Researcher: This site on FliW, a flagellar assembly factor from Nitrosomonadales, mixes greasy strand surfaces with loops bearing arginine and lysine. How does a 64-residue minibinder cover the first while accommodating the second?

The target is: MKLTLPRFGSQEVSFSQDSIIEFPNGLPGFEDCKRFKLLHRDDGHEPRVFWLQSIDEPEVVFSITDPSQLKLAYNVTLSDDEASTLHVGENDDICLAVMLSHPLEESGEVAMDKIAALTRSPIAINITKRRAIQKSLVNPELTIHG

The starting binder is: MTEENRKLFEEIMEEGLDYSSVLLKFLVASDEFKSKEELEEFYEDLPEEGQEAFYDVMYDIFLQ

Modelled complex:
């Protein structure tokens, strides 16, 4: 499969369908974006930021990071419905990611005056099954390690 | 920059992370950059290594 990446200088990328992460419900405001490729800088270092590149809408990209980068520890339990949507099986590798920016802010340009982390709505990812959802936390128990 | 944010920056610096990781954590944790001008002032006060890392972090977050 080939995709031209407008947000990355219109370069063309080939990737396997096995590397696609499915968002069965899309994301809030982007419900039709259901297929994403996870990208990162290839500079020989462990990435600190990843990009969720939409396959369905190539202009749409979300910046995400590991909660540990922000000293956050989540205590989150998936509902039966969420676990079913993620196809959670025994011994599956489940992780969380925090969204840092939103690609479709007011002007279609990034607001340089504020960087925000969406800590109340982390992305839950079944790494094993390559499925993900954004989970809205009503009463999150967050720990910031100082 | 406020005294609170300066203290926060110094605490993150003490973690022994590389400069880009320090800046990512600080820029996300700090709620005090309310304008492009304040962000530019912060950038201008960084040493050369920090200024280079700032560009990398801003590209990583905003793809600019």
């Amino acid at each position: 499969m080939k995709l031209t990446l407008p947000r990355f200088g219109s370069q063309e990328v080939s990737f396997s369908q096995d590397s696609i992460i499915e968002f069965p419900n899309g994301l809030p405001g982007f419900e039709d974006c259901k297929r994403f490729k996870l990208l990162h800088r290839d500079d020989g270092h462990e990435p600190r930021v990843f990009w969720l590149q939409s396959i369905d809408e190539p202009e749409v990209v979300f910046s995400i990071t590991d909660p540990s980068q922000l000293k956050l520890a989540y205590n989150v339990t998936l509902s039966d419905d969420e676990a079913s949507t993620l196809h959670v099986g025994e011994n599956d590798d489940i992780c969380l990611a925090v969204m840092l920016s939103h690609p479709l802010e007011e002007s279609g340009e990034v607001a340089m005056d504020k960087i925000a982390a969406l800590t109340r709505s982390p992305i839950a990812i079944n790494i094993t099954k390559r499925r993900a959802i954004q989970k809205s936390l009503v009463n999150p128990e967050l720990t910031i390690h100082g | 920059m406020t005294e609170e944010n300066r203290k926060l920056f110094e605490e993150i610096m003490e973690e022994g992370l590389d400069y880009s990781s320090v800046l990512l954590k600080f820029l996300v944790a700090s709620d005090e950059f309310k304008s492009k001008e304040e962000l530019e002032e912060f950038y201008e006060d960084l040493p050369e290594e920090g200024q280079e890392a700032f560009y990398d972090v801003m590209y990583d977050i905003f793809l600019q």

Modeller: All structures and binding effects here are computed predictions, not laboratory measurements. Initially, the binder's second helix lies by the target's Arg48 and Leu70, while its fourth helix and tail meet the target's Arg41, Trp51 and Ser101.

Researcher: With that as the current lead, what about binder phenylalanine 62 to isoleucine?

Modeller: It is expected to hurt. Phe62 rests against the target's Ser101, Val110 and Ile115, and the variant cannot be placed reliably. A branched chain may substitute poorly for the flat ring.

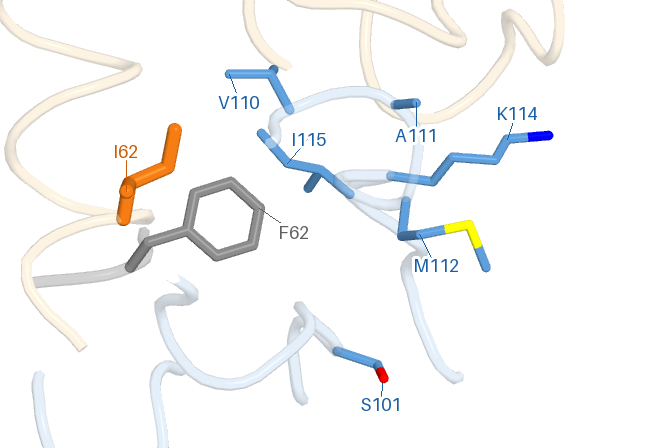
Phenylalanine 62 to isoleucine near target Ser101, Val110 and Ile115, with the old side chain gray, the new orange and target residues blue. In every panel, a dashed line is a polar contact in that particular model; the discussion ignores those that don't recur across predictions.

Researcher: Tyrosine 59 to alanine, aspartate 60 to valine and glutamine 64 to isoleucine?

Modeller: That variant underperforms in silico. Tyr59 and Asp60 both touch the target's Trp51, Asp60 also forms a salt bridge with target Arg41, and Gln64 is peripheral. The new placement is uncertain, and blame cannot be apportioned.

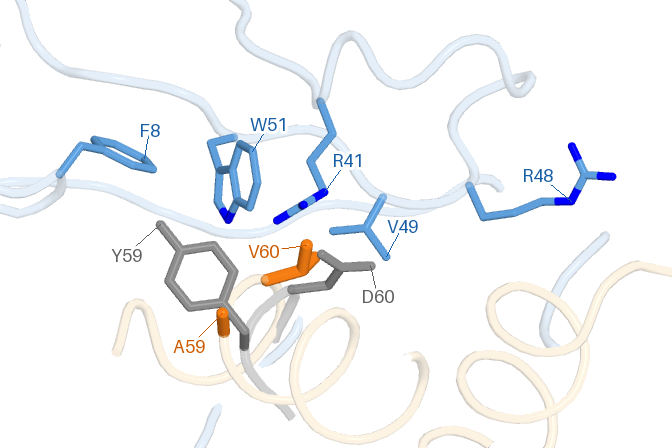
Aspartate 60 to valine and tyrosine 59 to alanine near target Arg41 and Trp51.

Researcher: Leucine 27 to serine, lysine 36 to methionine and isoleucine 61 to leucine?

Modeller: Inferior by the score, with no dependable pose. Leu27 and Lys36 only graze the target, whereas Ile61 makes backbone hydrogen bonds with its Ser63 and Ser101. Leucine could make those too, so the contacts leave this unexplained.

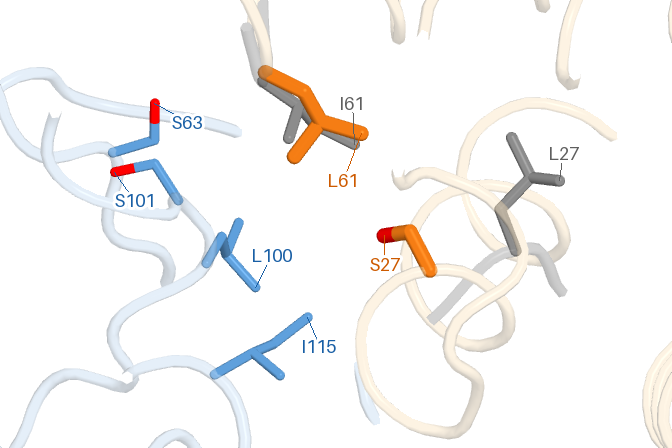
Isoleucine 61 to leucine and leucine 27 to serine near target Ser63, Ser101 and Ile115.

Researcher: Aspartate 60 to proline?

Modeller: This is expected to hurt, and the docking becomes uncertain. Proline has no charge for the target's Arg41 and no amide hydrogen, which may also compromise the backbone hydrogen bond with target Trp51.

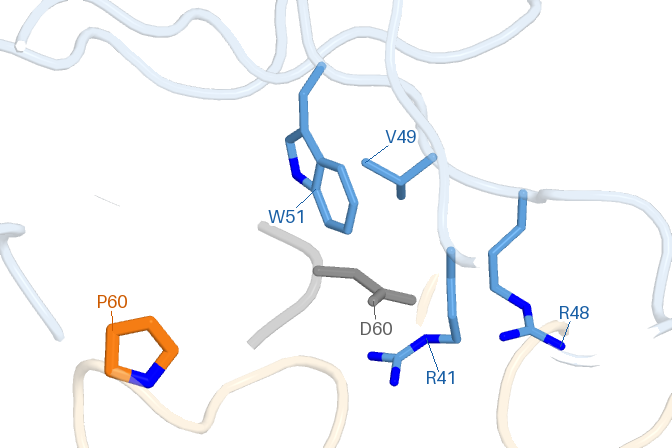
Aspartate 60 to proline, overlaid on the earlier pose near target Arg41 and Trp51.

Researcher: Aspartate 18 to tryptophan?

Modeller: It underperforms in silico. Binder Asp18, in a loop, pairs with the target's Arg48. The variant has no trustworthy placement, plausibly because a bulky neutral ring cannot replace that salt bridge.

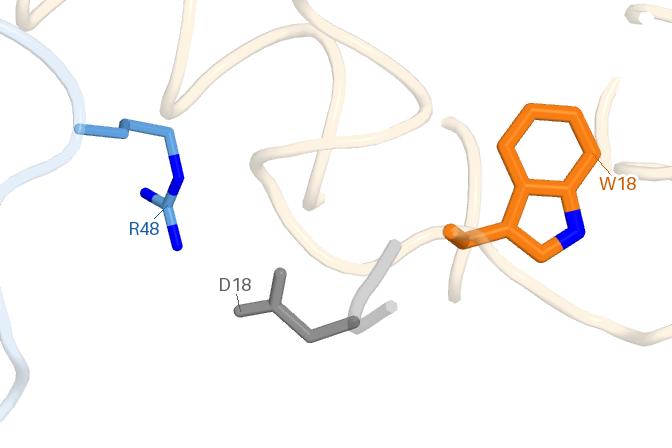
Aspartate 18 to tryptophan, overlaid on the earlier pose beside target Arg48.

Researcher: Serine 20 to histidine, serine 21 to asparagine and aspartate 60 to glutamate?

Modeller: By the score, roughly a tie. His20 gains a hydrogen bond to the target's Arg48, while Asn21 trades its own for one to target Gln69. Glu60 preserves the salt bridge with target Arg41, suggesting that a longer acid is tolerated. The current lead stays.

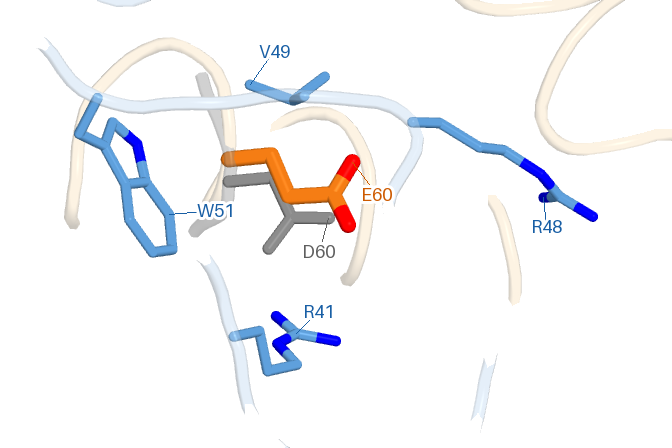
Aspartate 60 to glutamate near target Arg41, Val49 and Trp51.

Researcher: Aspartate 60 to asparagine?

Modeller: The variant is inferior by the score and lacks a reliable pose. Asparagine is nearly aspartate's shape but neutral, which points to the charge facing target Arg41 as important.

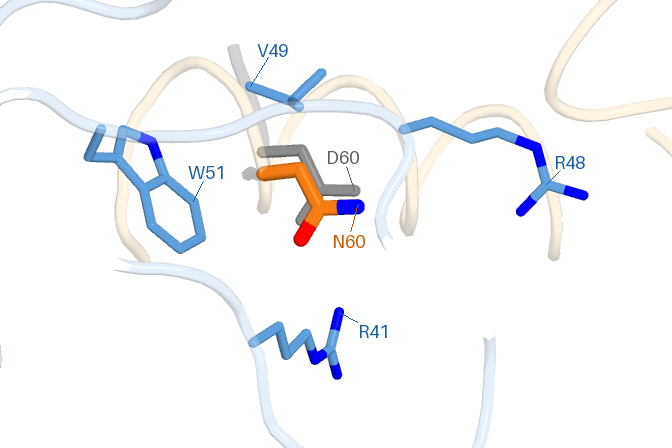
Aspartate 60 to asparagine near target Arg41 and Trp51.

Researcher: Glutamate 15 to glutamine, aspartate 56 to asparagine and leucine 63 to phenylalanine?

Modeller: Together they are expected to hurt, leaving the placement unresolved. Glu15 pairs with the target's Lys71, Asp56 has a backbone hydrogen bond with target Arg41, and Leu63 nestles among target Arg7, Phe8, Trp51 and Val61. Lost charge or added bulk could be responsible.

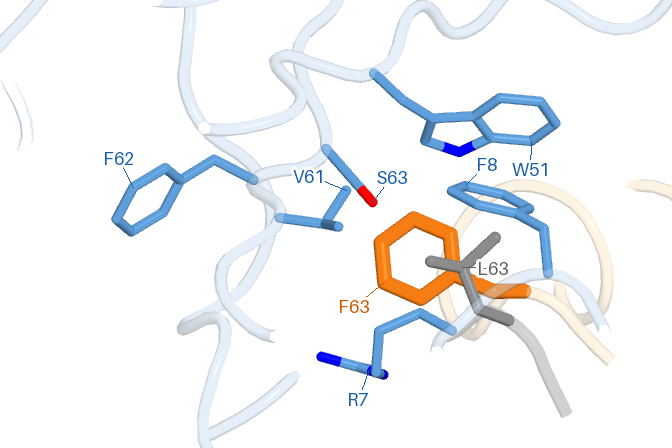
Leucine 63 to phenylalanine among target Arg7, Phe8, Trp51 and Val61.

Researcher: Aspartate 60 to leucine?

Modeller: In silico it underperforms, without a convincing pose. Leucine might suit the target's Val49 and Trp51, which Asp60 touches, but that apparently cannot make up for the lost salt bridge.

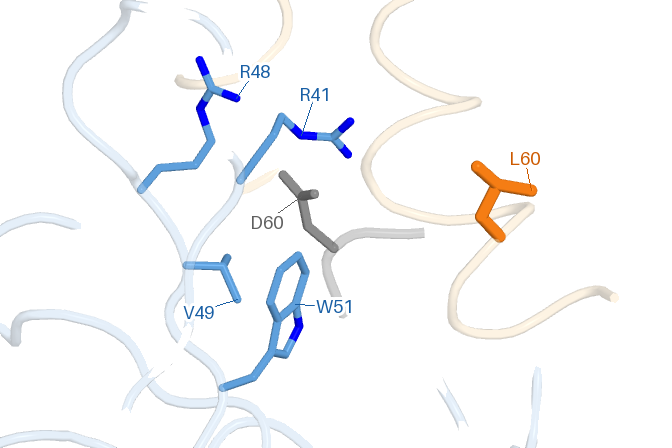
Aspartate 60 to leucine, overlaid on the earlier pose near target Arg41, Val49 and Trp51.

Researcher: Phenylalanine 62 to arginine?

Modeller: That mutation is expected to hurt. No clear placement emerges, and a flexible cation probably fits poorly where the ring met the target's Val110 and Ile115.

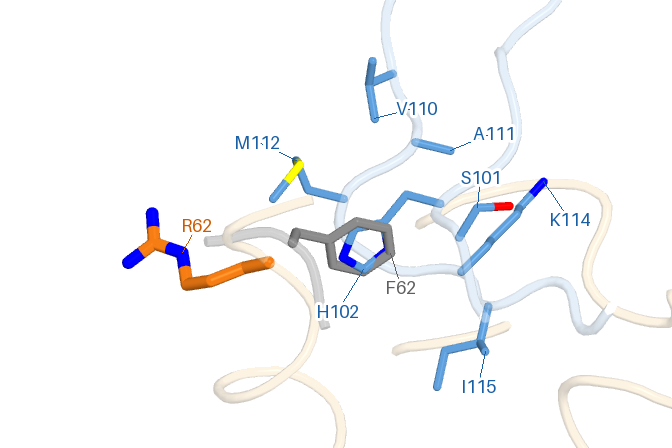
Phenylalanine 62 to arginine near target Ser101, Val110 and Ile115.

Researcher: Aspartate 18 to isoleucine, leucine 27 to glycine and phenylalanine 62 to tyrosine?

Modeller: The combination is inferior by the score, its pose uncertain. It removes the acid facing target Arg48, puts flexible glycine in the second helix and adds a hydroxyl to the ring. Tyrosine cannot be judged separately.

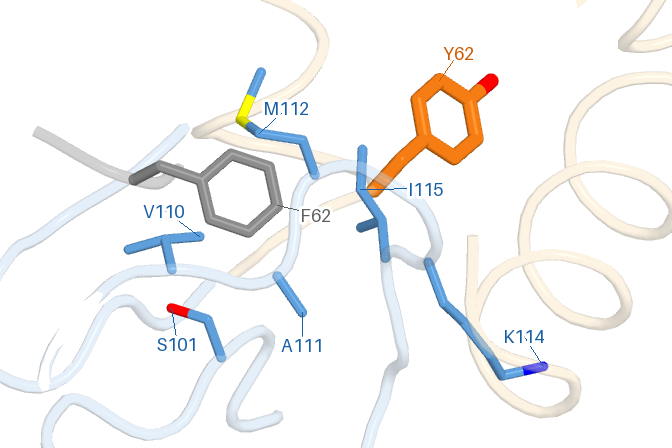
Phenylalanine 62 to tyrosine, overlaid on the earlier pose near target Ser101, Val110 and Ile115.

Researcher: Valine 28 to isoleucine?

Modeller: It outperforms in silico and becomes the current lead. Val28, in the second helix, touched the target's Leu70; Ile28 reaches target Leu72, Leu100 and Thr119, so the extra carbon seems to fill a mostly nonpolar hollow. The pose shifts, bringing binder Leu17 against target Leu70 and Lys71, while binder Tyr59 leaves target Trp51 and binder Phe62 leaves target Ile115.

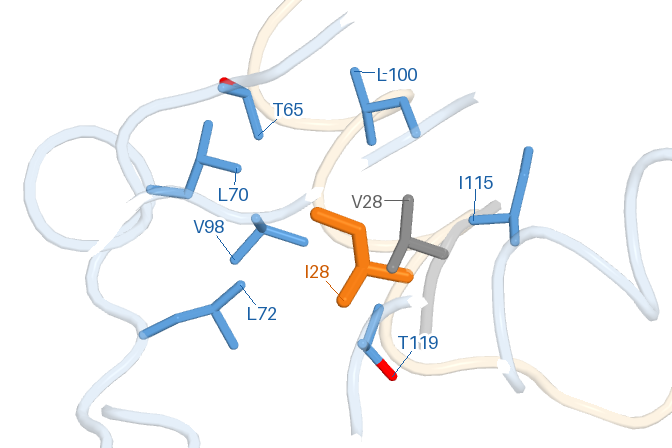
Valine 28 to isoleucine near target Leu72, Leu100 and Thr119, with the old binder overlaid on the new pose.

Researcher: Glutamate 15 to aspartate, aspartate 56 to serine and leucine 63 to phenylalanine?

Modeller: This is expected to hurt badly, and no placement is dependable. Glu15 now has a backbone hydrogen bond with target Lys71, and Asp56 only brushes target Arg41. Phenylalanine might crowd Leu63's niche beside target Trp51, but it is not tested alone.

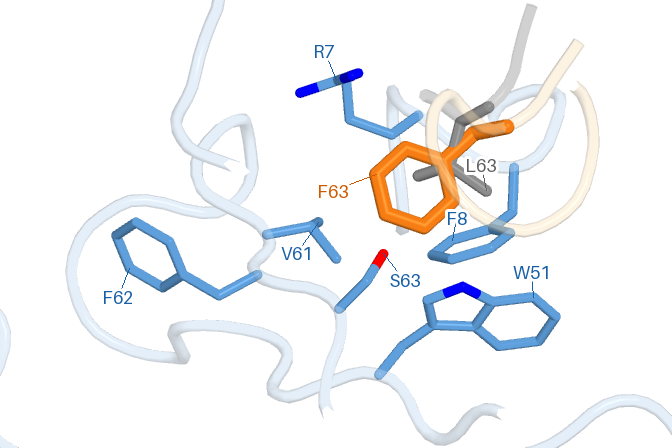
Leucine 63 to phenylalanine beside target Phe8, Trp51 and Val61.

Researcher: Lysine 25 to methionine, isoleucine 61 to alanine and leucine 63 to alanine?

Modeller: Far inferior by the score, with the docking unresolved. Lys25 hydrogen-bonds to the target backbone at Leu70, Lys71 and His145, which methionine's side chain cannot replicate. The alanines also strip away nonpolar bulk facing target Leu100 and Trp51.

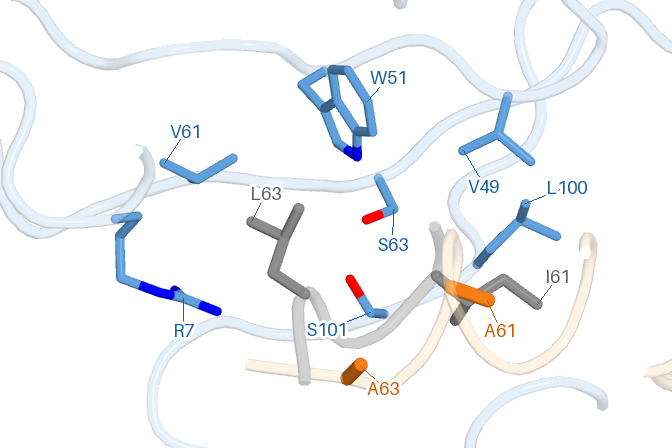
Isoleucine 61 and leucine 63 to alanine, overlaid on the earlier pose near target Trp51, Val61 and Leu100.

Researcher: Phenylalanine 33 to serine, lysine 36 to leucine and leucine 39 to isoleucine?

Modeller: The variant outperforms by a wide margin in silico and is now the current lead. Binder positions 33 and 39 leave the target's Met112, with Ser33 meeting target Pro103. Lys36 had no steady contact, whereas Leu36, in the third helix, lies against target Asp113, Lys114 and Ile115 and bonds backbone to backbone with Asp113. Better seating of that target loop is a plausible cause, though no single mutation can take the credit.

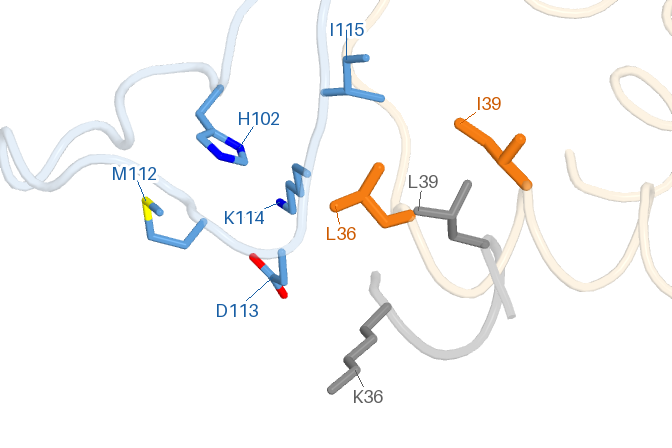
Lysine 36 to leucine and leucine 39 to isoleucine near target Asp113, Lys114 and Ile115, with the old binder overlaid on the new pose.

Researcher: Alanine 29 to leucine, serine 33 to proline and isoleucine 39 to leucine?

Modeller: Superior by the score, so all three enter the current lead. Ala29 touched only the target's Ile144, while Leu29 also covers its Leu72 and Leu142. Pro33 adds target Ala116 to Pro103 and may stiffen the binder's loop. Restored Leu39 remains marginal. Broader nonpolar coverage may explain the joint gain.

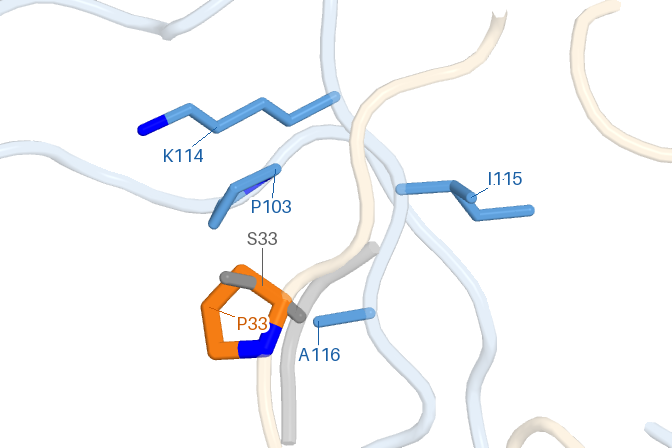
Serine 33 to proline near target Pro103 and Ala116.

Researcher: Serine 21 to glutamate, isoleucine 28 to valine and proline 33 to methionine?

Modeller: They are expected to hurt greatly, leaving no credible pose. Ser21 hydrogen-bonds to target Arg48, Ile28 touches target Leu72, Val98 and Thr119, and Pro33 meets target Pro103 and Ala116. Valine undoes an earlier gain, though all three may contribute.

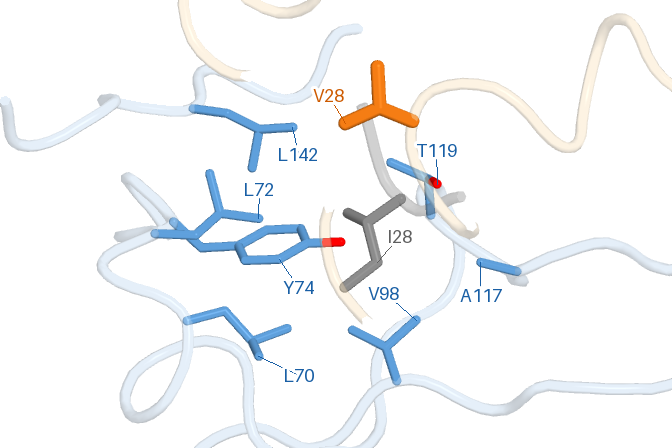
Isoleucine 28 to valine, overlaid on the earlier pose near target Leu72, Val98 and Thr119.

Researcher: Isoleucine 28 to leucine, phenylalanine 62 to histidine and leucine 63 to phenylalanine?

Modeller: This variant underperforms sharply in silico. Leu28 reaches more of the target but loses the backbone hydrogen bond with its Thr119. His62 hydrogen-bonds to target His102 while leaving Ser101 and Ile115, and Phe63 keeps leucine's partners. Elsewhere, binder Asp31 loses its snug contact with target Thr119 and Arg120. Added contacts need not mean a better fit.

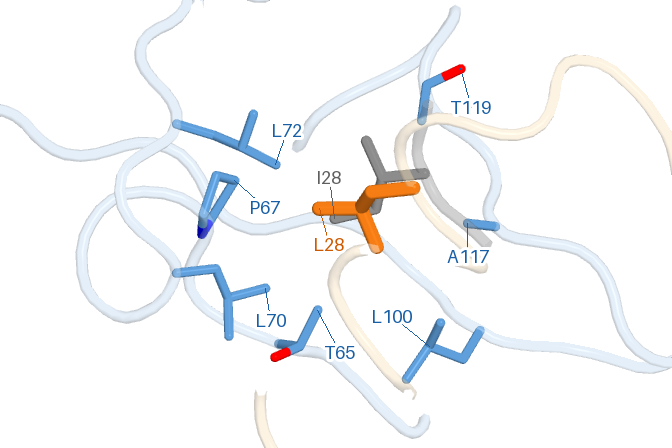
Isoleucine 28 to leucine near target Thr65, Pro67, Leu72 and Thr119.

Researcher: Leucine 24 to tyrosine, leucine 29 to tryptophan and lysine 34 to tryptophan?

Modeller: By the score it is far inferior, and its placement is unreliable. Leu24 sits among the target's Val49, Thr65, Leu70 and Leu100, and Leu29 against its Leu72, Leu142 and Ile144, so large rings may overfill both spots. Lys34 bonds to target Ile115 through its backbone.

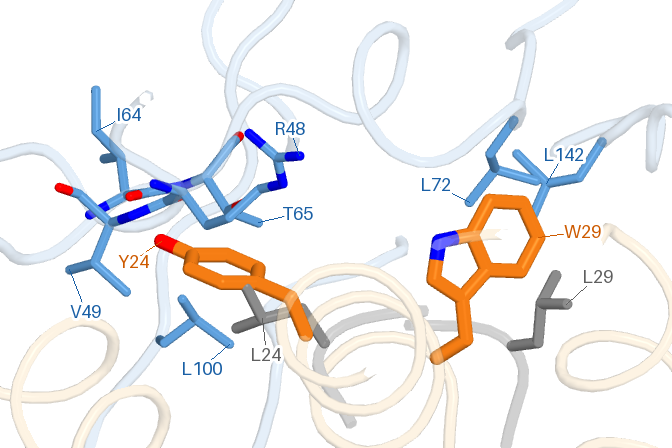
Leucine 24 to tyrosine and leucine 29 to tryptophan, overlaid on the earlier pose near target Val49, Leu72, Leu100 and Leu142.

Researcher: Which design is best overall?

Modeller: The current lead, carrying Ile28, Leu29, Pro33 and Leu36. It is far superior to the start by the score, with a confidently predicted interface.

Its sequence is: MTEENRKLFEEIMEEGLDYSSVLLKFLILSDEPKSLEELEEFYEDLPEEGQEAFYDVMYDIFLQ

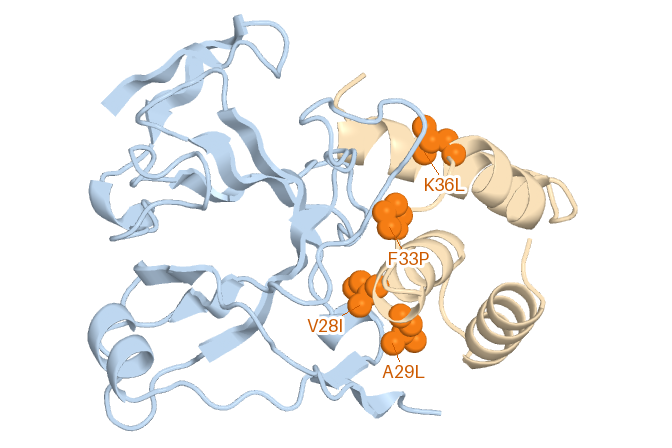
The final complex, target pale blue and binder pale orange, with side chains that differ from the start as orange spheres.

Researcher: What does this target want from a binder?

Modeller: The predictions favor medium-sized aliphatic side chains at binder positions 24, 28 and 29, covering the target's patch around Leu70, Leu72 and Ile144, with isoleucine at 28. They favor Pro33 and Leu36 along the target loop from Pro103 to Ala116, and Ile61, Phe62 and Leu63 near the binder's end, though many of these were varied only in groups.

Around those, they favor acids at binder positions 18 and 60, facing target Arg48 and Arg41, while Lys25 bonds to the target backbone and Asp31 pairs with target Arg120. They argue against neutralizing positions 18 or 60, replacing Phe62 and, less certainly, shrinking the nonpolar anchors or swapping the leucines for aromatic rings.